The target is an HNH endonuclease from Nostoc, or possibly one domain of it. The site is formed by two stretches of helix and loop, one near the start of the chain and one near the end, with exposed hydrophobic side chains and nearby arginines.

Target sequence: MNRYYTAIAQRANHRCEYCQAPELIFNFRFEVEHIIPLFRQGENDEANLALACRSCNLRKGTRISGIVPGLNTEVSFFHPRQDKWSEHFQVDSQSGKIMGITSSGKVTIEYLEMNSASQVAARQLWIRLGLFP

The binder is an antibody Fv, which starts as: VH: EVQLQESGPSLVKPSQTLSLTCSVTGDSISESIVSWIRKFPGNKLEYMGYILYTGKKSYHPSLKSRISITRDTSKNQYYLQLNSVTTEDTATYYCARGLFEYWGQGTSVTVSS VL: DIVLTQSPATLSVTPGDSVSLSCRASQSVDALAHWYQQKSHESPRLLIKYGNARNSGIPSRFSGSGSGTDFTLSINSVETEDFGMYFCQQLKGLNFTFGGGTKLEIK

A model of the two together, with the target as the first chain:
Amino acid sequence: MNRYYTAIAQRANHRCEYCQAPELIFNFRFEVEHIIPLFRQGENDEANLALACRSCNLRKGTRISGIVPGLNTEVSFFHPRQDKWSEHFQVDSQSGKIMGITSSGKVTIEYLEMNSASQVAARQLWIRLGLFP
Amino acid sequence: EVQLQESGPSLVKPSQTLSLTCSVTGDSISESIVSWIRKFPGNKLEYMGYILYTGKKSYHPSLKSRISITRDTSKNQYYLQLNSVTTEDTATYYCARGLFEYWGQGTSVTVSS
Amino acid sequence: DIVLTQSPATLSVTPGDSVSLSCRASQSVDALAHWYQQKSHESPRLLIKYGNARNSGIPSRFSGSGSGTDFTLSINSVETEDFGMYFCQQLKGLNFTFGGGTKLEIK
């Protein structure tokens, strides 16, 4: 367990800061990840840390940006410390999909694969149980 | 490592109340979800209900009139109470954490005169 | 309510065989199906979540597929520790119904 876990998880209200998945549903704790990886000269401090579910953390890897679909423009991923989630994403409560409403949101959804069939199914259940959003 | 252990009487008489405890070690239950599930003779599994970290509960419709799920976060325990039992309530009872993610060891209960 | 029918009821195989277990729902449950393994005198172990997502720590020889009404659990090259009961569960209905199970046994 990362030594920052308790503080970062509390700050994140025990939710993945990318896809908003509630940690309490999972048998394992979520991960503390470096928003800008140390490999890319990121700082090891709270301003560069986020709580992420295993799926988002794995899919993000060492990436910090991606190519906007249909354009050749590179755009940074959503930044949990600098951006507001509601300004980049919207939940479709009927489908369980997370919709990107900015280029950054759309790129983040695509590269982190936040709308896989299993994730959409899980969110449909969570919405029905009052656990998501 | 988180562990769940169910405990309670192995024999209950018809018309009595079945009371079971799910003891959790290795993590706090204050931010957890627990479900109760039972397995009848013949390998039939039945979901019974759950309790959320907020205290909100949901019960299987067939059990609603006689089931109660509660918790005590200071003891790190969940409780199942099933009223007015019959021989049809003979089963192995499990608690499971995280919306069925991890199951306890189970405890066998026989309802018999 | 949603009924899950598992087939076959018993499947006898030799270690090394590859097998598929079927779970059919009486109405669509989208991708909201789980698969469990339960060996004798053990608690159920969650194998597959939401149709196809392998649970943490589950060997890659286990895989899930399907959506709607038809779901399949596949085990590539069955190992001796894989024998036991397998259950499916639907999570679309609020009663979270389980299937009747498939017994995987040594031939």

Every structure and binding effect described here is a computed prediction, however plausible, and none is a measurement. Numbering runs sequentially along each chain rather than following an antibody scheme. Binder residues are marked heavy-chain or light-chain, and unmarked residues are the target's. Each step mutates the incumbent, the best design so far, and is compared with it.

Problem: Heavy-chain Glu31, in CDR-H1, only grazes Leu24. What does arginine do in its place?

Solution: It is expected to help, and is kept. The arginine hydrogen-bonds to the backbone of Asn13 and rests against His14, probably because it reaches farther and can donate hydrogen bonds.

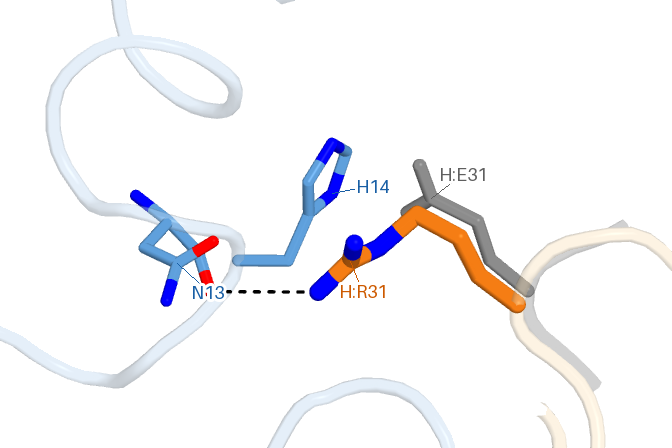
Arginine in place of heavy-chain Glu31 near Asn13 and His14, with the old side chain gray, the new one orange and target residues blue. The close-ups each come from a single predicted structure, whose polar contacts are dashed; only those that persist from model to model count as bonds in the text.

Problem: Light-chain Leu32, in CDR-L1, lies against Ala121. How does aspartate fare there?

Solution: It is expected to hurt badly, and is dropped. Aspartate forms a salt bridge with Arg128, but that apparently cannot repay the lost hydrophobic contact and the cost of shedding water from a charge.

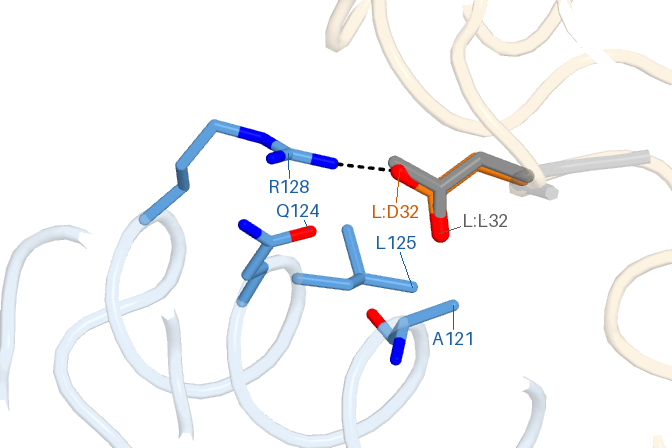
Aspartate in place of light-chain Leu32, with Ala121, Gln124, Leu125 and Arg128.

Problem: Heavy-chain Arg31 contacts Asn13 and His14. What follows from isoleucine in its place?

Solution: Little change is expected, so the incumbent stays. Isoleucine keeps the His14 contact without bonding to Asn13, which suggests that this hydrogen bond is dispensable.

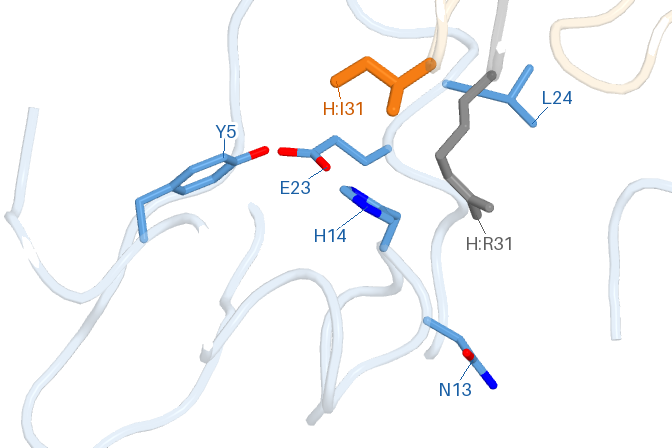
Isoleucine in place of heavy-chain Arg31, with Asn13, His14 and Leu24.

Problem: This step puts leucine in place of both heavy-chain Ile29 and heavy-chain Ile33, and asparagine in place of heavy-chain Gly98. The first has no stable contact, the second presses on Leu24 and Leu131, and the glycine brushes Leu24 and Ile25. What results?

Solution: The set is expected to hurt, and is discarded. The asparagine bonds to the backbone of Ile25, but both leucines make only glancing contact, and heavy-chain Leu99 loses Ile25 and Leu129. Looser hydrophobic packing may be responsible, though no single mutation can be blamed.

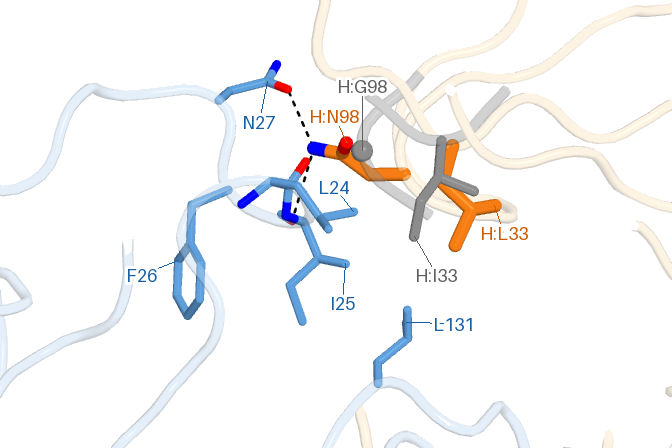
Asparagine in place of heavy-chain Gly98 and leucine in place of heavy-chain Ile33, with Leu24, Ile25 and Leu131.

Problem: Light-chain Gly93, in CDR-L3, just reaches Arg128. What about aspartate in its place?

Solution: This mutation is expected to help and joins the incumbent. The aspartate makes no lasting target contact, so contacts do not explain the gain. A longer-range attraction to Arg128 is one possibility.

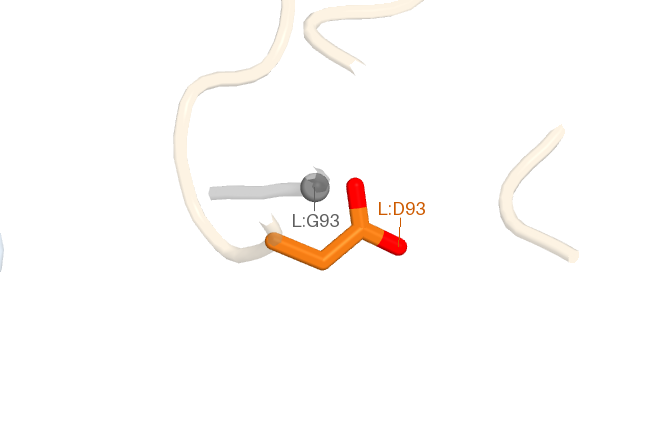
Aspartate in place of light-chain Gly93, with no target residue close enough to show.

Problem: Heavy-chain Arg31 is now modelled against Leu24, bonding to the backbones of Phe26 and Phe28. Light-chain Ala53 skims Ser118, while light-chain Lys92 lies against Arg128, charge near like charge, and shares a backbone hydrogen bond with it. How do tyrosine, valine and valine, respectively, perform?

Solution: Together they are expected to hurt, and none is kept. The tyrosine meets Leu24 and Arg29 without the arginine's hydrogen bonds. Light-chain Val53 still skims Ser118, and light-chain Val92 keeps the backbone bond but loses the packing. These losses may outweigh the relief of charge repulsion.

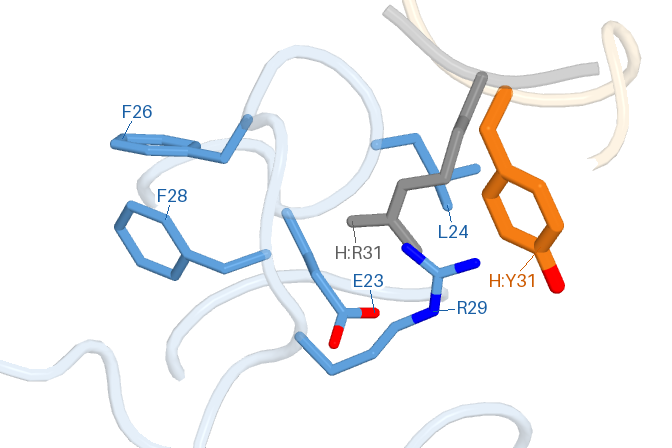
Tyrosine in place of heavy-chain Arg31, with Leu24, Phe26, Phe28 and Arg29.

Problem: Consider serine in place of heavy-chain Arg31, histidine in place of heavy-chain Tyr102, and tryptophan in place of light-chain Asp30. The arginine holds the Leu24 region, the tyrosine rests on Asn27, and the aspartate grazes Gln124. What is the net effect?

Solution: The prediction is about level, and the incumbent stands. Serine loses contact and histidine hardly reaches Asn27, but tryptophan settles against Gln124 and heavy-chain Arg97 gains a backbone hydrogen bond with Asn27. Gains and losses may cancel.

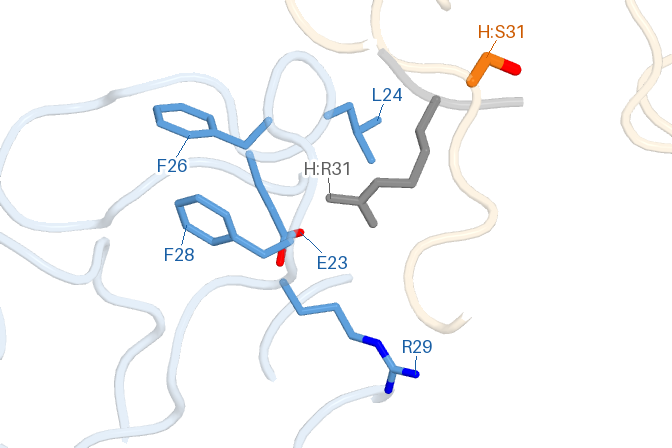
Serine in place of heavy-chain Arg31, with Leu24, Phe26 and Phe28.

Problem: Heavy-chain Asp27 brushes Asn27, heavy-chain Tyr50 covers Leu129, and light-chain Leu91 sits on Leu125. What happens with asparagine, histidine and isoleucine in their respective places?

Solution: No real difference is expected, and they are not adopted. The asparagine loses touch and the other two contacts become faint, so these positions seem to tolerate some loosening.

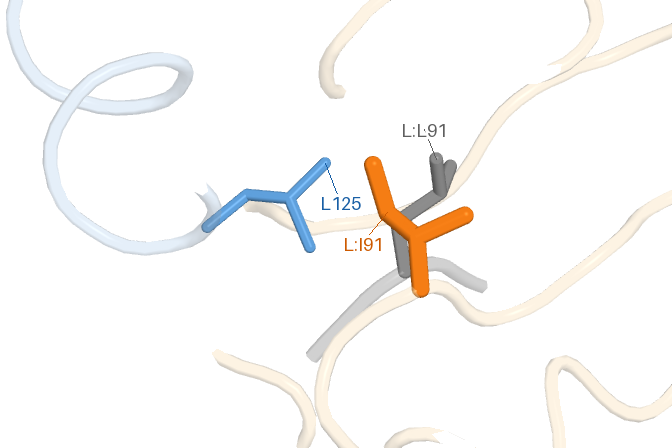
Isoleucine in place of light-chain Leu91, with Leu125.

Problem: Heavy-chain Ser32 hydrogen-bonds to Asn27 and the backbone of Ile25, and pairs backbone to backbone with Leu24. What does glycine do in its place?

Solution: Glycine is expected to help, and is carried forward. Only the bond to Leu24 remains, and heavy-chain Arg97 also loses a bond to Asn27. The contacts do not account for the gain, but glycine may let the loop sit more comfortably against the target.

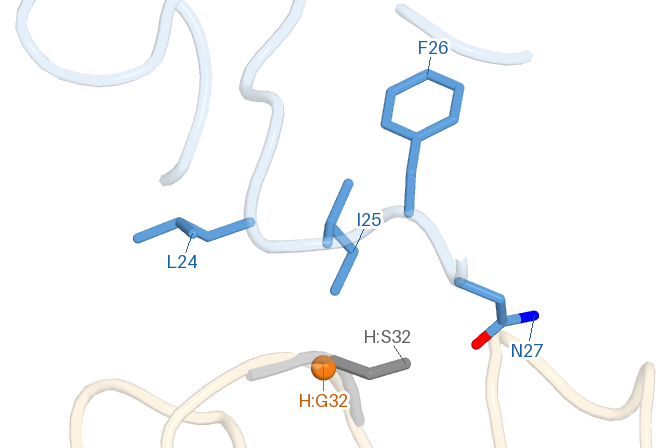
Glycine in place of heavy-chain Ser32, with Leu24, Ile25 and Asn27.

Problem: Next come serine in place of both heavy-chain Tyr53 and heavy-chain Tyr102, and aspartate in place of heavy-chain Gly98. The first tyrosine spans Leu24, Ile25 and Leu131, the second rests on Asn27, and the glycine grazes Asn27. How does the design respond?

Solution: The combination is expected to hurt severely, so it is set aside. The aspartate leans on Asn27, but heavy-chain Ser53 scarcely reaches Leu24 and heavy-chain Ser102 touches nothing steadily. Uncovering the hydrophobic patch is a likely contributor.

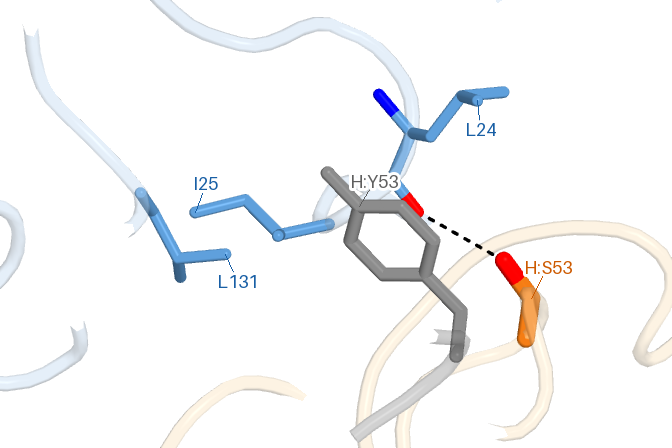
Serine in place of heavy-chain Tyr53, with Leu24, Ile25 and Leu131.

Problem: Heavy-chain Leu52 contacts Leu131, light-chain Leu32 contacts Ala121, and light-chain Phe96 contacts Leu125. What if they become proline, glutamate and leucine, respectively?

Solution: These are expected to hurt greatly, and the incumbent remains. Glutamate keeps Ala121 and forms a salt bridge with Arg128, while proline nearly loses Leu131 and leucine loses Leu125. The causes cannot be separated, but again an acid at light-chain position 32 accompanies a large setback.

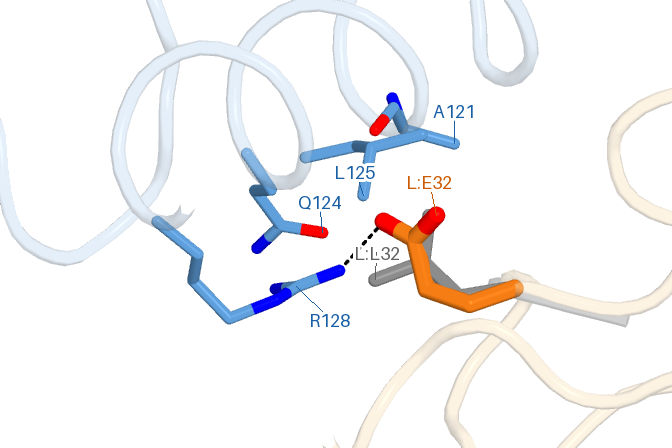
Glutamate in place of light-chain Leu32, with Ala121, Leu125 and Arg128.

Problem: Heavy-chain Ile33 now lies against Ile25. How does threonine do in its place?

Solution: It is expected to be roughly neutral, and is not kept. Threonine, branched like isoleucine, preserves the contact, so shape may matter more here than being wholly nonpolar.

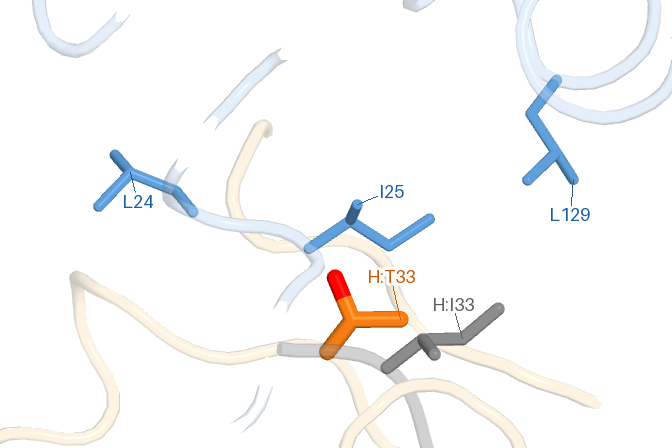
Threonine in place of heavy-chain Ile33, with Leu24, Ile25 and Leu129.

Problem: Heavy-chain Tyr53, in CDR-H2, covers Leu24, Ile25 and Leu131. What comes of arginine in its place?

Solution: This lone mutation is expected to hurt badly, and is dropped. The arginine finds no stable contact, and heavy-chain Arg31 loses its bonds to the target backbone. As with serine, the likely trouble is the missing ring, whose flat face suits this hydrophobic patch.

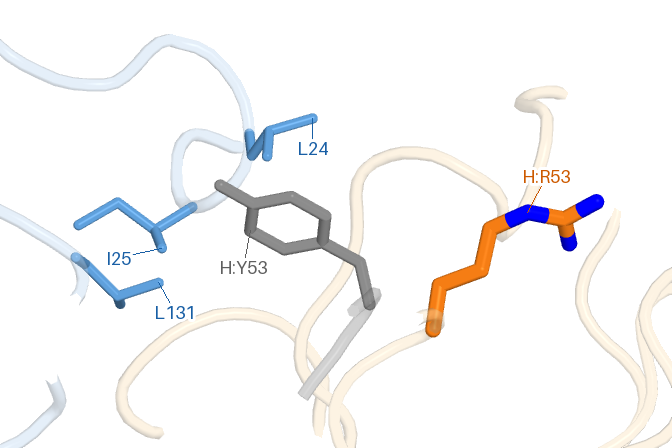
Arginine in place of heavy-chain Tyr53, with Leu24, Ile25 and Leu131.

Problem: Take lysine in place of heavy-chain Arg31, aspartate in place of light-chain Tyr50, and tryptophan in place of light-chain Leu94. The arginine contacts Leu24 and bonds to the backbones of Glu23, Phe26 and Phe28. The tyrosine lies across Ser118, Ala121 and Ala122, and the leucine brushes Leu125, Arg128 and Leu129. What is the outcome?

Solution: The trio is expected to hurt substantially, and is discarded. Lysine retains only Leu24, aspartate hardly meets the helix, and tryptophan rests on Arg128. Since earlier steps tolerate replacing the arginine, the lost tyrosine is the stronger suspect, though it is not tested alone.

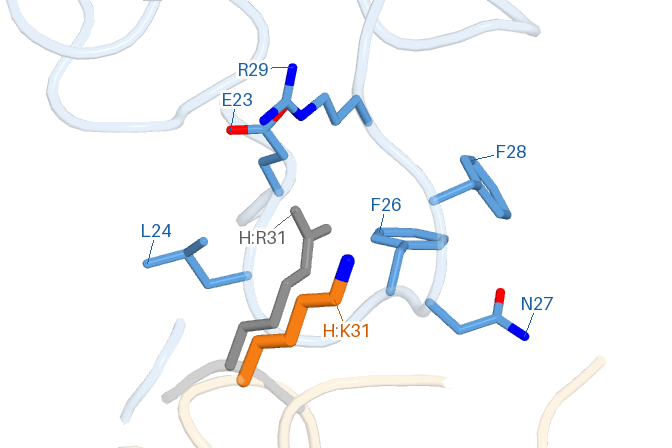
Lysine in place of heavy-chain Arg31, with Glu23, Leu24, Phe26 and Phe28.

Problem: Light-chain Asp30 grazes Gln124. What does serine offer in its place?

Solution: It is expected to change little, so the aspartate stays. Serine hydrogen-bonds to Gln124, but such a bond at the rim may merely replace one with water.

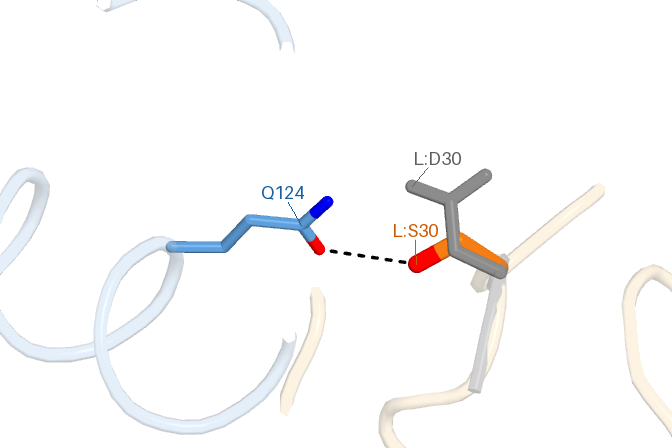
Serine in place of light-chain Asp30, with Gln124.

Problem: Heavy-chain Leu99, in CDR-H3, contacts Leu125 and Leu129. Light-chain Asn52 has no stable contact, and light-chain Phe96 meets Leu125. What follows with phenylalanine, alanine and tryptophan in their respective places?

Solution: The set is expected to help, and all three are kept. Phenylalanine adds Ile25 and Trp126 to the leucine's contacts, tryptophan reaches both Leu125 and Leu129, and alanine stays clear of the target. Larger rings probably fill the hydrophobic center better, though no mutation earns the credit alone.

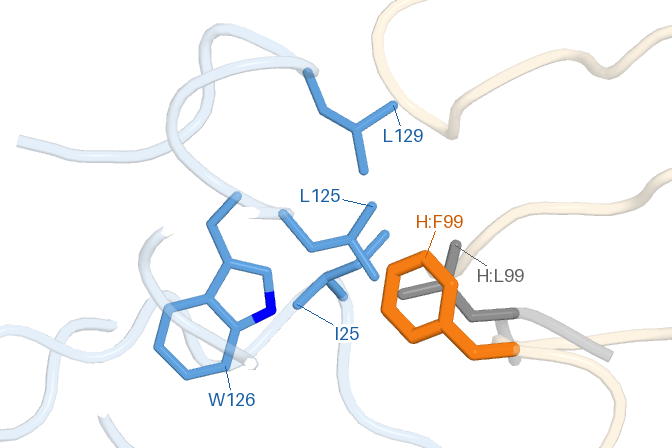
Phenylalanine in place of heavy-chain Leu99, with Ile25, Leu125, Trp126 and Leu129.

This incumbent is the best design overall, predicted to be far better than the start, with a confidently modelled interface. It carries heavy-chain Arg31, Gly32 and Phe99, and light-chain Ala52, Asp93 and Trp96.

Final sequence: VH: EVQLQESGPSLVKPSQTLSLTCSVTGDSISRGIVSWIRKFPGNKLEYMGYILYTGKKSYHPSLKSRISITRDTSKNQYYLQLNSVTTEDTATYYCARGFFEYWGQGTSVTVSS VL: DIVLTQSPATLSVTPGDSVSLSCRASQSVDALAHWYQQKSHESPRLLIKYGAARNSGIPSRFSGSGSGTDFTLSINSVETEDFGMYFCQQLKDLNWTFGGGTKLEIK

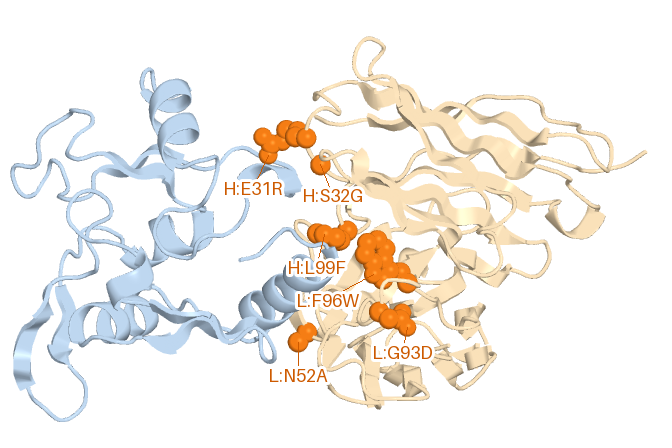
The final complex, with the target pale blue, the binder pale orange and side chains that differ from the start as orange spheres.

The predictions favor broad hydrophobic cover of this site. That means tyrosine at heavy-chain position 53 over Leu24, Ile25 and Leu131, and large aromatics at heavy-chain 99 and light-chain 96, taken together, around Leu125 and Leu129. Along the helix at Ala121, they favor leucine at light-chain 32 and probably tyrosine at light-chain 50.

Beside Leu24, they favor glycine at heavy-chain 32 and arginine over glutamate at heavy-chain 31, although isoleucine there does about as well. Aspartate is favored at light-chain 93, where it makes no direct contact. The thing to avoid is trading the packing residues at heavy-chain 53 or light-chain 32 for charged or small polar ones, even to gain a salt bridge with Arg128.